The surface this nanobody covered was a patch of helices, plus a loop stretch near the C-terminus, on an ArsR family DNA-binding transcriptional regulator from Actinomycetes.

Target: MTADRAFDALADEVRREILSVLARHGECSAGDIAAKVGRVGRTTVSSHLRVLRTSGVVAERKAGRNRYYSLDSAGPARDALTFLQELFQSSLTELKTTAETTPAEPLPKHSGKAG

Starting nanobody: QVQLVESGGGLVQAGDSLRLSCAASGRTFSRDLGGWFRQALGKEREFVAVISGSGSGTYYTDSVKGRFTISRDNAKNTVYLQMNSLKPEDTAVYYCARLDPSFVLYATRPEYYDYWGQGTQVTVSS

The two are predicted to dock like this:
């Protein structure tokens, strides 16, 4: 049902930074997240948080006028988060090498080039 | 020449088990992720399961969690899918595939997989 949406939600670099902020600092407002990510504005962060919330990766808590966000450790995206965390933790050297050689926005496999 | 060959498909009744195998030849895939996809008649190919190169990480589509188990044996260059408690809705052609680890974030997206098997039919009668 939601597996592809959760996994796709984790594929964006800015969304991964947001998740890193939430993992490190716990519950944060959108303003707190924007300040910590630093390279995108609050409106952009809010749009990404909507995607993360809709996909089940992030939970939202309303307190009056304020909205706070946290990782949804029991949500529908829990298995996707666990899979990625295990891969990154167990292959840090390979991840570093991959990041240095992989385009920032990879395209689907190039048309006209076989494996 | 690289080949992936699936085996183990067949006709079974609801509740039965099957074990699919995907043997690779032509190169070693011990670093690549192994994936299973399926395509029911009239439907698009959909993600079923994926396993990391080491075998330590696995991920499944929701409809098969608790029933299917993906595994691999790198000494045999082979990826497996153990399918328990089969249901008629599991009826499909099952394809194995391999993904370069640099594309791990796209593991549920078939368009990123470089190598594909020919498919094996699994039919589950009620």
């Amino acid at each position: 049902m939601t597996a592809d949406r959760a996994f796709d939600a984790l594929a964006d670099e800015v969304r991964r930074e947001i998740l890193s902020v939430l993992a490190r600092h716990g519950e944060c407002s959108a303003g707190d997240i924007a300040a910590k990510v630093g390279r995108v504005g609050r409106t952009t962060v809010s749009s990404h948080l909507r995607v993360l919330r809709t996909s089940g990766v992030v939970a939202e808590r309303k307190a009056g006028r304020n909205r706070y966000y946290s990782l949804d450790s029991a949500g529908p995206a829990r298995d996707a988060l666990t899979f990625l965390q295990e891969l990154f933790q167990s292959s840090l050297t390979e991840l570093k090498t991959t990041a240095e050689t992989t385009p920032a926005e990879p395209l689907p496999k190039h048309s006209g080039k076989a494996g | 020449q690289v080949q992936l060959v699936e085996s183990g498909g067949g006709l079974v009744q609801a509740g039965d088990s099957l074990r699919l195998s995907c043997a690779a030849s032509g190169r070693t895939f011990s670093r690549d992720l192994g994936g299973w996809f399926r395509q029911a008649l009239g439907k698009e190919r959909e993600f079923v399961a994926v396993i990391s190169g080491s075998g330590s990480g696995t991920y499944y589509t929701d409809s098969v969690k608790g029933r299917f188990t993906i595994s691999r044996d790198n000494a045999k260059n082979t990826v497996y899918l153990q399918m328990n408690s089969l249901k008629p809705e599991d009826t499909a052609v099952y394809y194995c595939a391999r993904l370069d680890p640099s594309f791990v974030l796209y593991a549920t997206r078939p368009e990123y997989y470089d190598y594909w098997g020919q498919g094996t039919q699994v039919t589950v009668s009620s």

Every structure and binding verdict here was computed, and none was tested at the bench. Numbering runs sequentially along each chain, without an antibody scheme. Each design was built on the baseline, meaning the best design up to that point.

## Design 1: E111Y, Y115T

Checked in silico, E111Y with Y115T looked like a downgrade. These CDR3 replacements traded an acid for an aromatic ring and a ring for a small polar group. Neither the start nor the variant could be placed reliably on the target, so no contacts explained the drop, and the start remained the baseline.

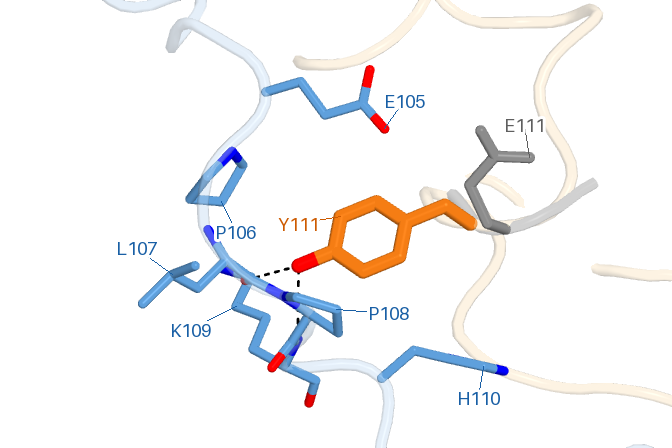
E111Y near target residues Glu105 to His110, with the old side chain in gray, the new one in orange and the target in blue. Dashes in these pictures mark polar contacts in a single prediction; the description keeps to bonds found in a majority of the models.

## Design 2: S102R, L105F

For S102R with L105F, expected binding was stronger than the baseline's, and both were kept. The nanobody now settled into a credible pose. In CDR3, Phe105 nestled among the target's Leu10, Arg16, Leu84, Phe88 and Leu95, while Arg102 lay against target Pro103. A large ring plausibly suited that mostly hydrophobic pocket, though neither replacement was tested alone.

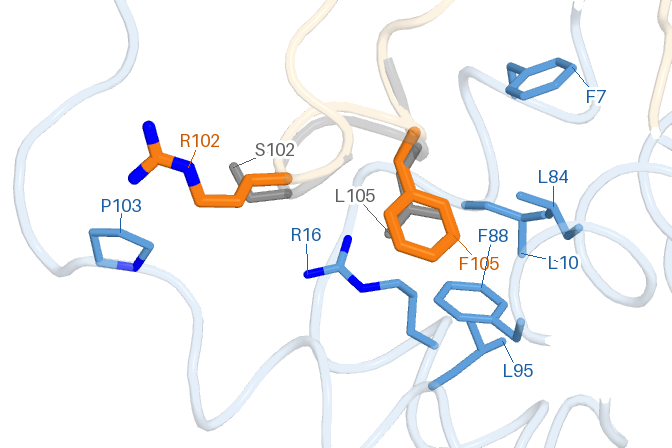
L105F and S102R, with target residues including Leu10, Arg16, Leu84, Phe88, Leu95 and Pro103.

## Design 3: S56Q, G57L, R102K, A107P

Together, S56Q, G57L, R102K and A107P sharply lowered predicted affinity and were dropped. No reliable pose survived. In the baseline, CDR2's Ser56 had grazed target Glu86, and Gly57 had grazed Phe83 and Glu86. In CDR3, Arg102 had rested on target Pro103 and Ala107 had brushed Phe7. Leucine may have been too bulky, or proline may have strained the loop, but the cause could not be isolated.

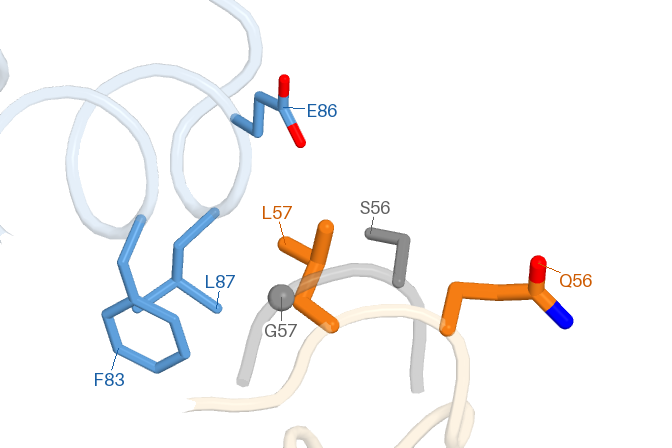
G57L and S56Q beside target Phe83, Glu86 and Leu87.

## Design 4: P101M

In silico, P101M looked like a wash, so the baseline stood. CDR3's Pro101 had made no consistent contact, whereas the longer methionine reached target Leu87 and Phe88. Meanwhile, the binder's Val104 lost its packing on target Phe83, so one hydrophobic contact may simply have paid for another.

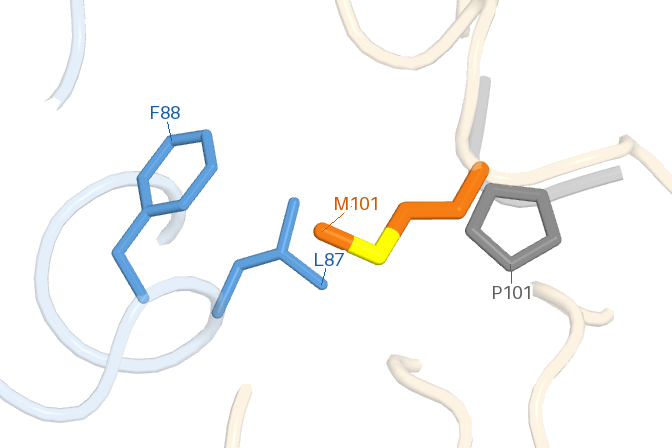
P101M beside target Leu87 and Phe88.

## Design 5: G57A

With G57A, expected binding was stronger than the baseline's, and it was carried forward. Glycine had only skimmed target Phe83 and Glu86, while alanine packed against both and Leu87. The pose shifted too: binder Tyr106 gained a hydrogen bond to the target's Ala11 backbone, while binder Leu33 and Thr108 lost their packing on Phe83 and Asp4, respectively. The added methyl probably filled a small gap, although the repositioning may have mattered as well.

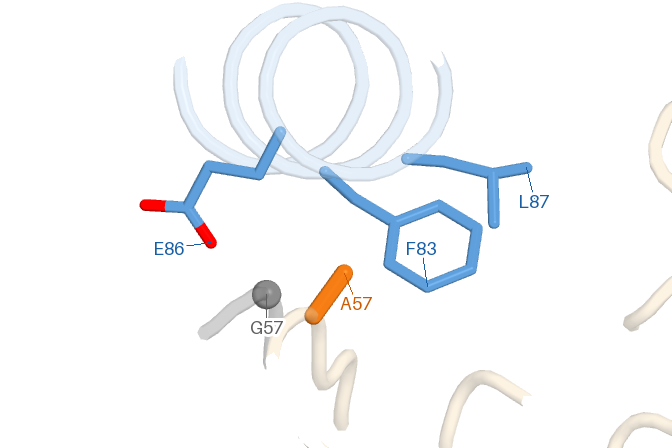
G57A beside target Phe83, Glu86 and Leu87.

## Design 6: R31K, S56R, P101M, F103Y

The combination of R31K, S56R, P101M and F103Y raised predicted affinity, and all four entered the baseline. In CDR3, Phe103 had packed only on target Glu105. Tyr103 spread across the target's Pro103, Glu105, Pro106 and Leu107 and hydrogen-bonded to the Glu105 backbone, fitting chemistry for an extended loop with exposed peptide groups.

Met101 again reached target Leu87 and Phe88, and binder Tyr106 added a hydrogen bond to target Arg16. Arg56 only brushed target Glu86 and Gln89, and CDR1 position 31 had no lasting contact before or after. Tyr103 was a tempting explanation, but the gain belonged to the set.

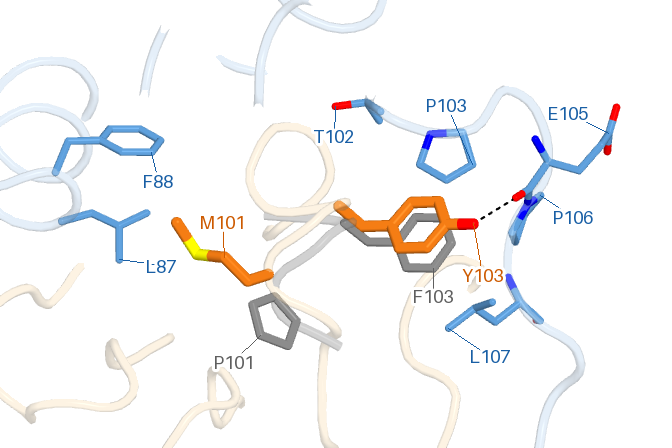
F103Y and P101M, with target Leu87, Phe88 and residues from Thr102 to Leu107.

## Design 7: T58F, D114L

Modelled together, T58F and D114L looked like a downgrade and were left behind. In CDR2, phenylalanine merely grazed target Phe83, as threonine had. In CDR3, Leu114 still packed on target Leu107 but lost the backbone-to-backbone hydrogen bond Asp114 had made with His110, perhaps because the local conformation changed. Binder Phe105 also lost target Leu19, and a new hydrogen bond from binder Tyr112 to the target's Ala104 backbone apparently did not compensate.

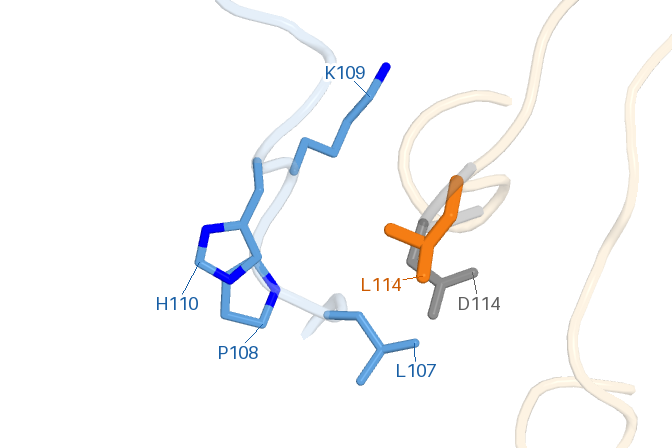
D114L beside target Leu107, Pro108, Lys109 and His110.

## Design 8: Y106S, R109K

For Y106S with R109K, expected binding was far weaker than the baseline's, so neither stayed. CDR3's Tyr106 had packed on target Ala11 and Thr102 and hydrogen-bonded to Arg16 and the Ala11 backbone. Serine held none of these contacts, whereas Lys109 preserved the salt bridge to target Asp8. Binder Phe105 also traded target Leu19 for Leu95. Losing tyrosine's reach was the likelier cause, since serine offers a hydroxyl on a much shorter arm.

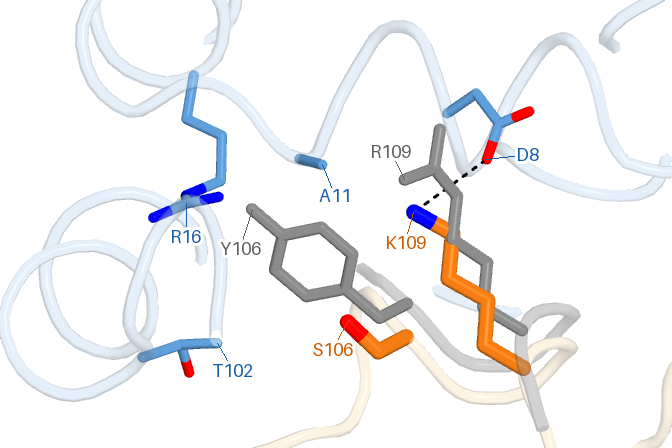
Y106S and R109K, with target Asp8, Ala11, Arg16 and Thr102.

## Design 9: R102Y, F105Y, Y112L, Y113L

The CDR3 replacements R102Y, F105Y, Y112L and Y113L greatly lowered predicted affinity and were discarded. The model no longer found a dependable pose. Binder Arg102 had packed on target Pro103 and bonded through its backbone to Thr102, Tyr112 had rested on target Pro106, and Tyr113 had brushed Lys109. Binder Phe105 had sat among the target's Leu10, Arg16, Leu19, Leu84, Thr98 and Ala99. Burying a hydroxyl there could have been costly, but any of the four might have contributed.

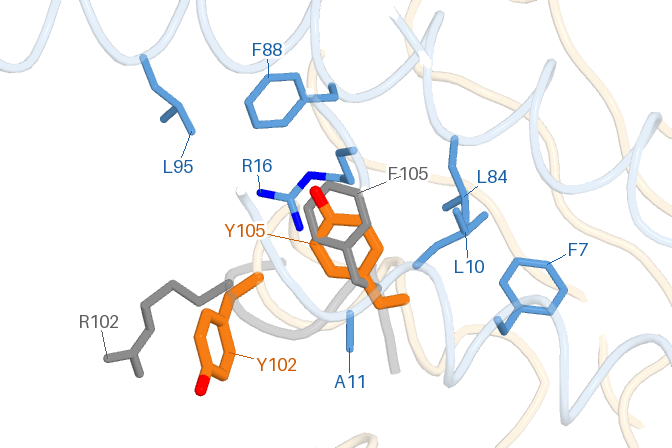
F105Y and R102Y, with target residues including Leu10, Arg16, Leu84, Phe88 and Leu95.

## Design 10: M101F, A107V

Run in silico, M101F with A107V looked like an upgrade and became the baseline. Phe101 kept methionine's contacts with target Leu87 and Phe88 and added Glu94. Where Ala107 had just touched target Phe7, valine packed on both Phe7 and Phe83. Binder Val104 moved from target Phe83 to Phe88. Both larger side chains plausibly filled this aromatic-rich face better, though their shares could not be separated.

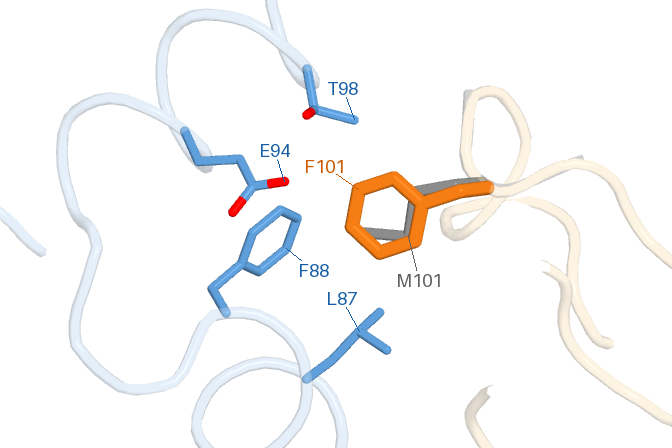
M101F beside target Leu87, Phe88, Glu94 and Thr98.

## Design 11: Y113D

With Y113D, expected binding fell far below the baseline's, and tyrosine was retained. The variant had no trustworthy pose, although Tyr113 had only brushed target Lys109. So slight a contact did not explain the result. The ring may have supported CDR3's shape, which a small charged residue could not do even with a target lysine nearby.

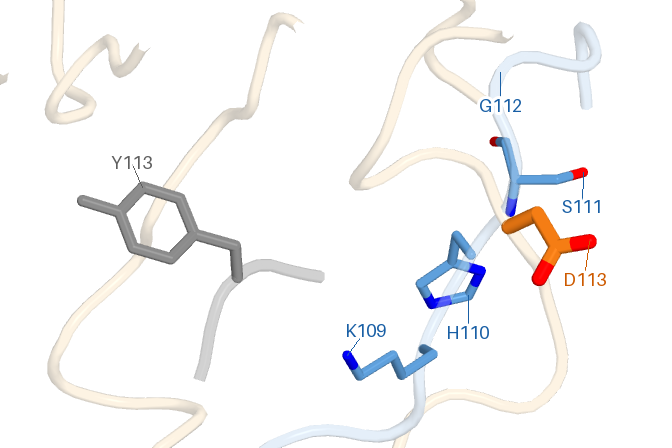
Y113D laid onto the earlier design's pose, near target Lys109, His110, Ser111 and Gly112.

## Design 12: R98E

R98E lowered predicted affinity and was not kept. Neither residue at this position, at the base of CDR3, held a steady target contact. Yet binder Asp100 lost target Leu107, and binder Tyr103 lost both its packing and its hydrogen bond at Glu105, while binder Tyr59 picked up target Ala3. Reversing the charge probably disturbed the loop from within.

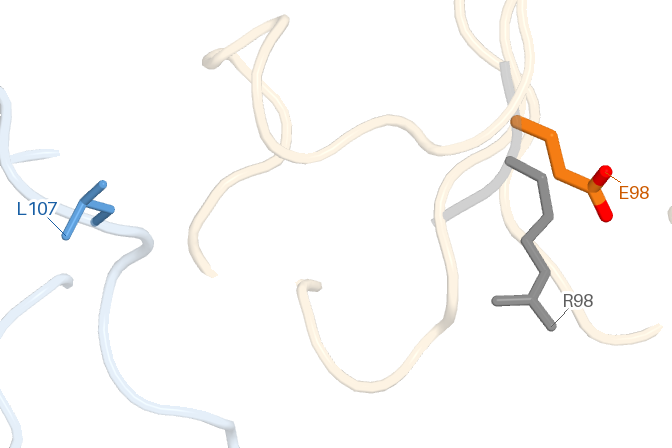
R98E, shown with target Leu107.

## Design 13: L33M, V107L

In the computed comparison, L33M with V107L looked like a downgrade, leaving the baseline unchanged. In CDR1, Met33 packed on target Phe83, where leucine had skimmed Phe83 and Leu87. Binder Leu107 met the same two target phenylalanines as valine had.

Elsewhere, the binder gained target Ala3 through Tyr59 and Leu95 through Phe105. It lost Arg56's salt bridge to target Glu86, Asp100's packing on target Leu107 and Phe101's on Glu94. The longer side chains may have nudged an already snug interface out of register.

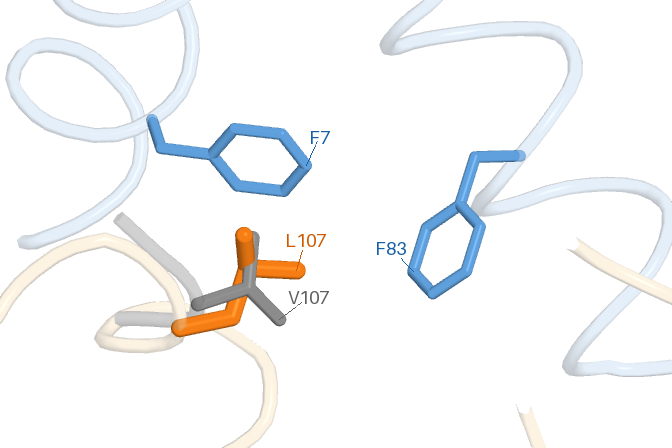
V107L beside target Phe7 and Phe83.

## Design 14: V50F

For V50F, expected binding was much weaker than the baseline's, so valine stayed. CDR2's Val50 had packed on target Phe83, and the variant could not be placed with confidence. Binder Ala57 and Val107 already pressed on that same ring, so there was probably no room for another phenylalanine.

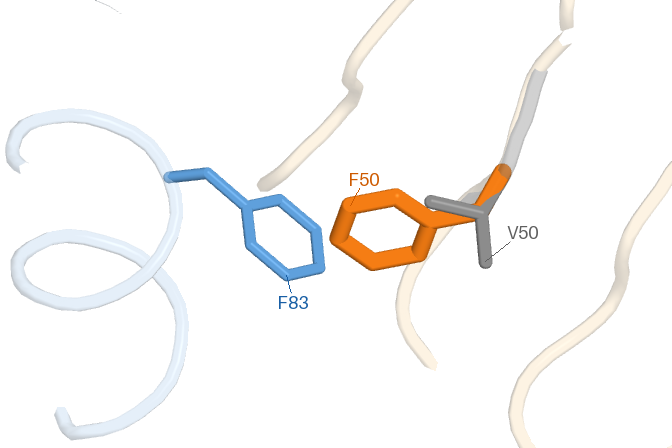
V50F laid onto the earlier design's pose, beside target Phe83.

## Design 15: R98H, Y103K

R98H with Y103K steeply lowered predicted affinity, and neither was adopted. His98, like arginine, made no stable target contact. Binder Tyr103 had covered the target's Thr102, Pro103, Glu105, Pro106 and Leu107 and bonded to the Glu105 backbone, whereas lysine only grazed Thr102.

The pose shifted, costing binder Arg56 its salt bridge to Glu86, Asp100 its contact with target Leu107 and Phe101 its contact with Leu87. Binder Tyr59 and Phe105 gained target Ala3 and Leu95, respectively. A flexible lysine was probably a poor stand-in for a flat ring, though losing Arg98 may also have hurt.

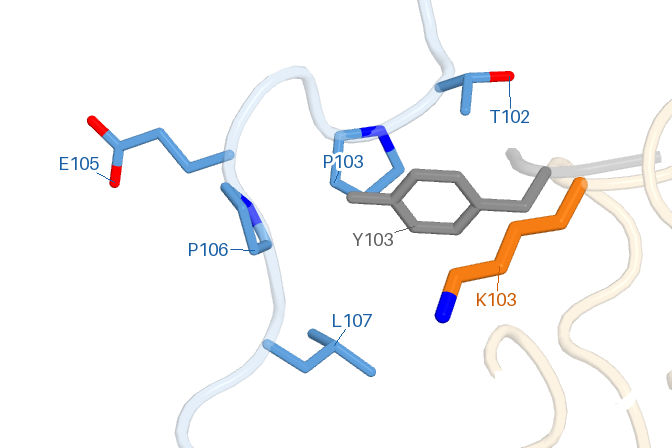
Y103K beside target Thr102, Pro103, Glu105, Pro106 and Leu107.

## What the target wanted

Design 10 was the best overall, with a confidently modelled interface and far better predicted binding than the start. It carried R31K, S56R, G57A, P101F, S102R, F103Y, L105F and A107V.

Final nanobody: QVQLVESGGGLVQAGDSLRLSCAASGRTFSKDLGGWFRQALGKEREFVAVISGSGRATYYTDSVKGRFTISRDNAKNTVYLQMNSLKPEDTAVYYCARLDFRYVFYVTRPEYYDYWGQGTQVTVSS

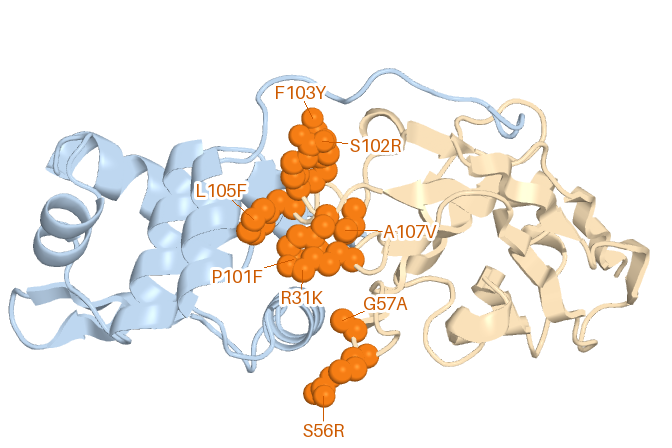
The final complex, with the target in pale blue, the binder in pale orange and side chains that differ from the start as orange spheres.

On the target's helices, the predictions favored closely fitted hydrophobic side chains. That meant binder Phe105 in the pocket by Leu10, Leu19 and Leu84, binder Phe101 and Val104 on Leu87 and Phe88, and compact residues at binder positions 50, 57 and 107 around Phe83, alongside Tyr59.

Where packing met polar groups, they favored tyrosine, with binder Tyr106 at target Ala11 and Arg16 and binder Tyr103 along the C-terminal loop. Binder Arg102, Pro110, Asp114 and Trp116 held that loop through their backbones. Around the rim, the binder's Lys31, Arg56, Lys65 and Arg109 formed salt bridges with the target's Glu94, Glu86, Asp79 and Asp8, respectively, though none was tested alone.

The predictions argued against crowding target Phe83 and against designs that gave up the rings at binder positions 103 and 106. They also disfavored acids in place of binder Arg98 or Tyr113, which seemed to matter despite having little or no contact with the target.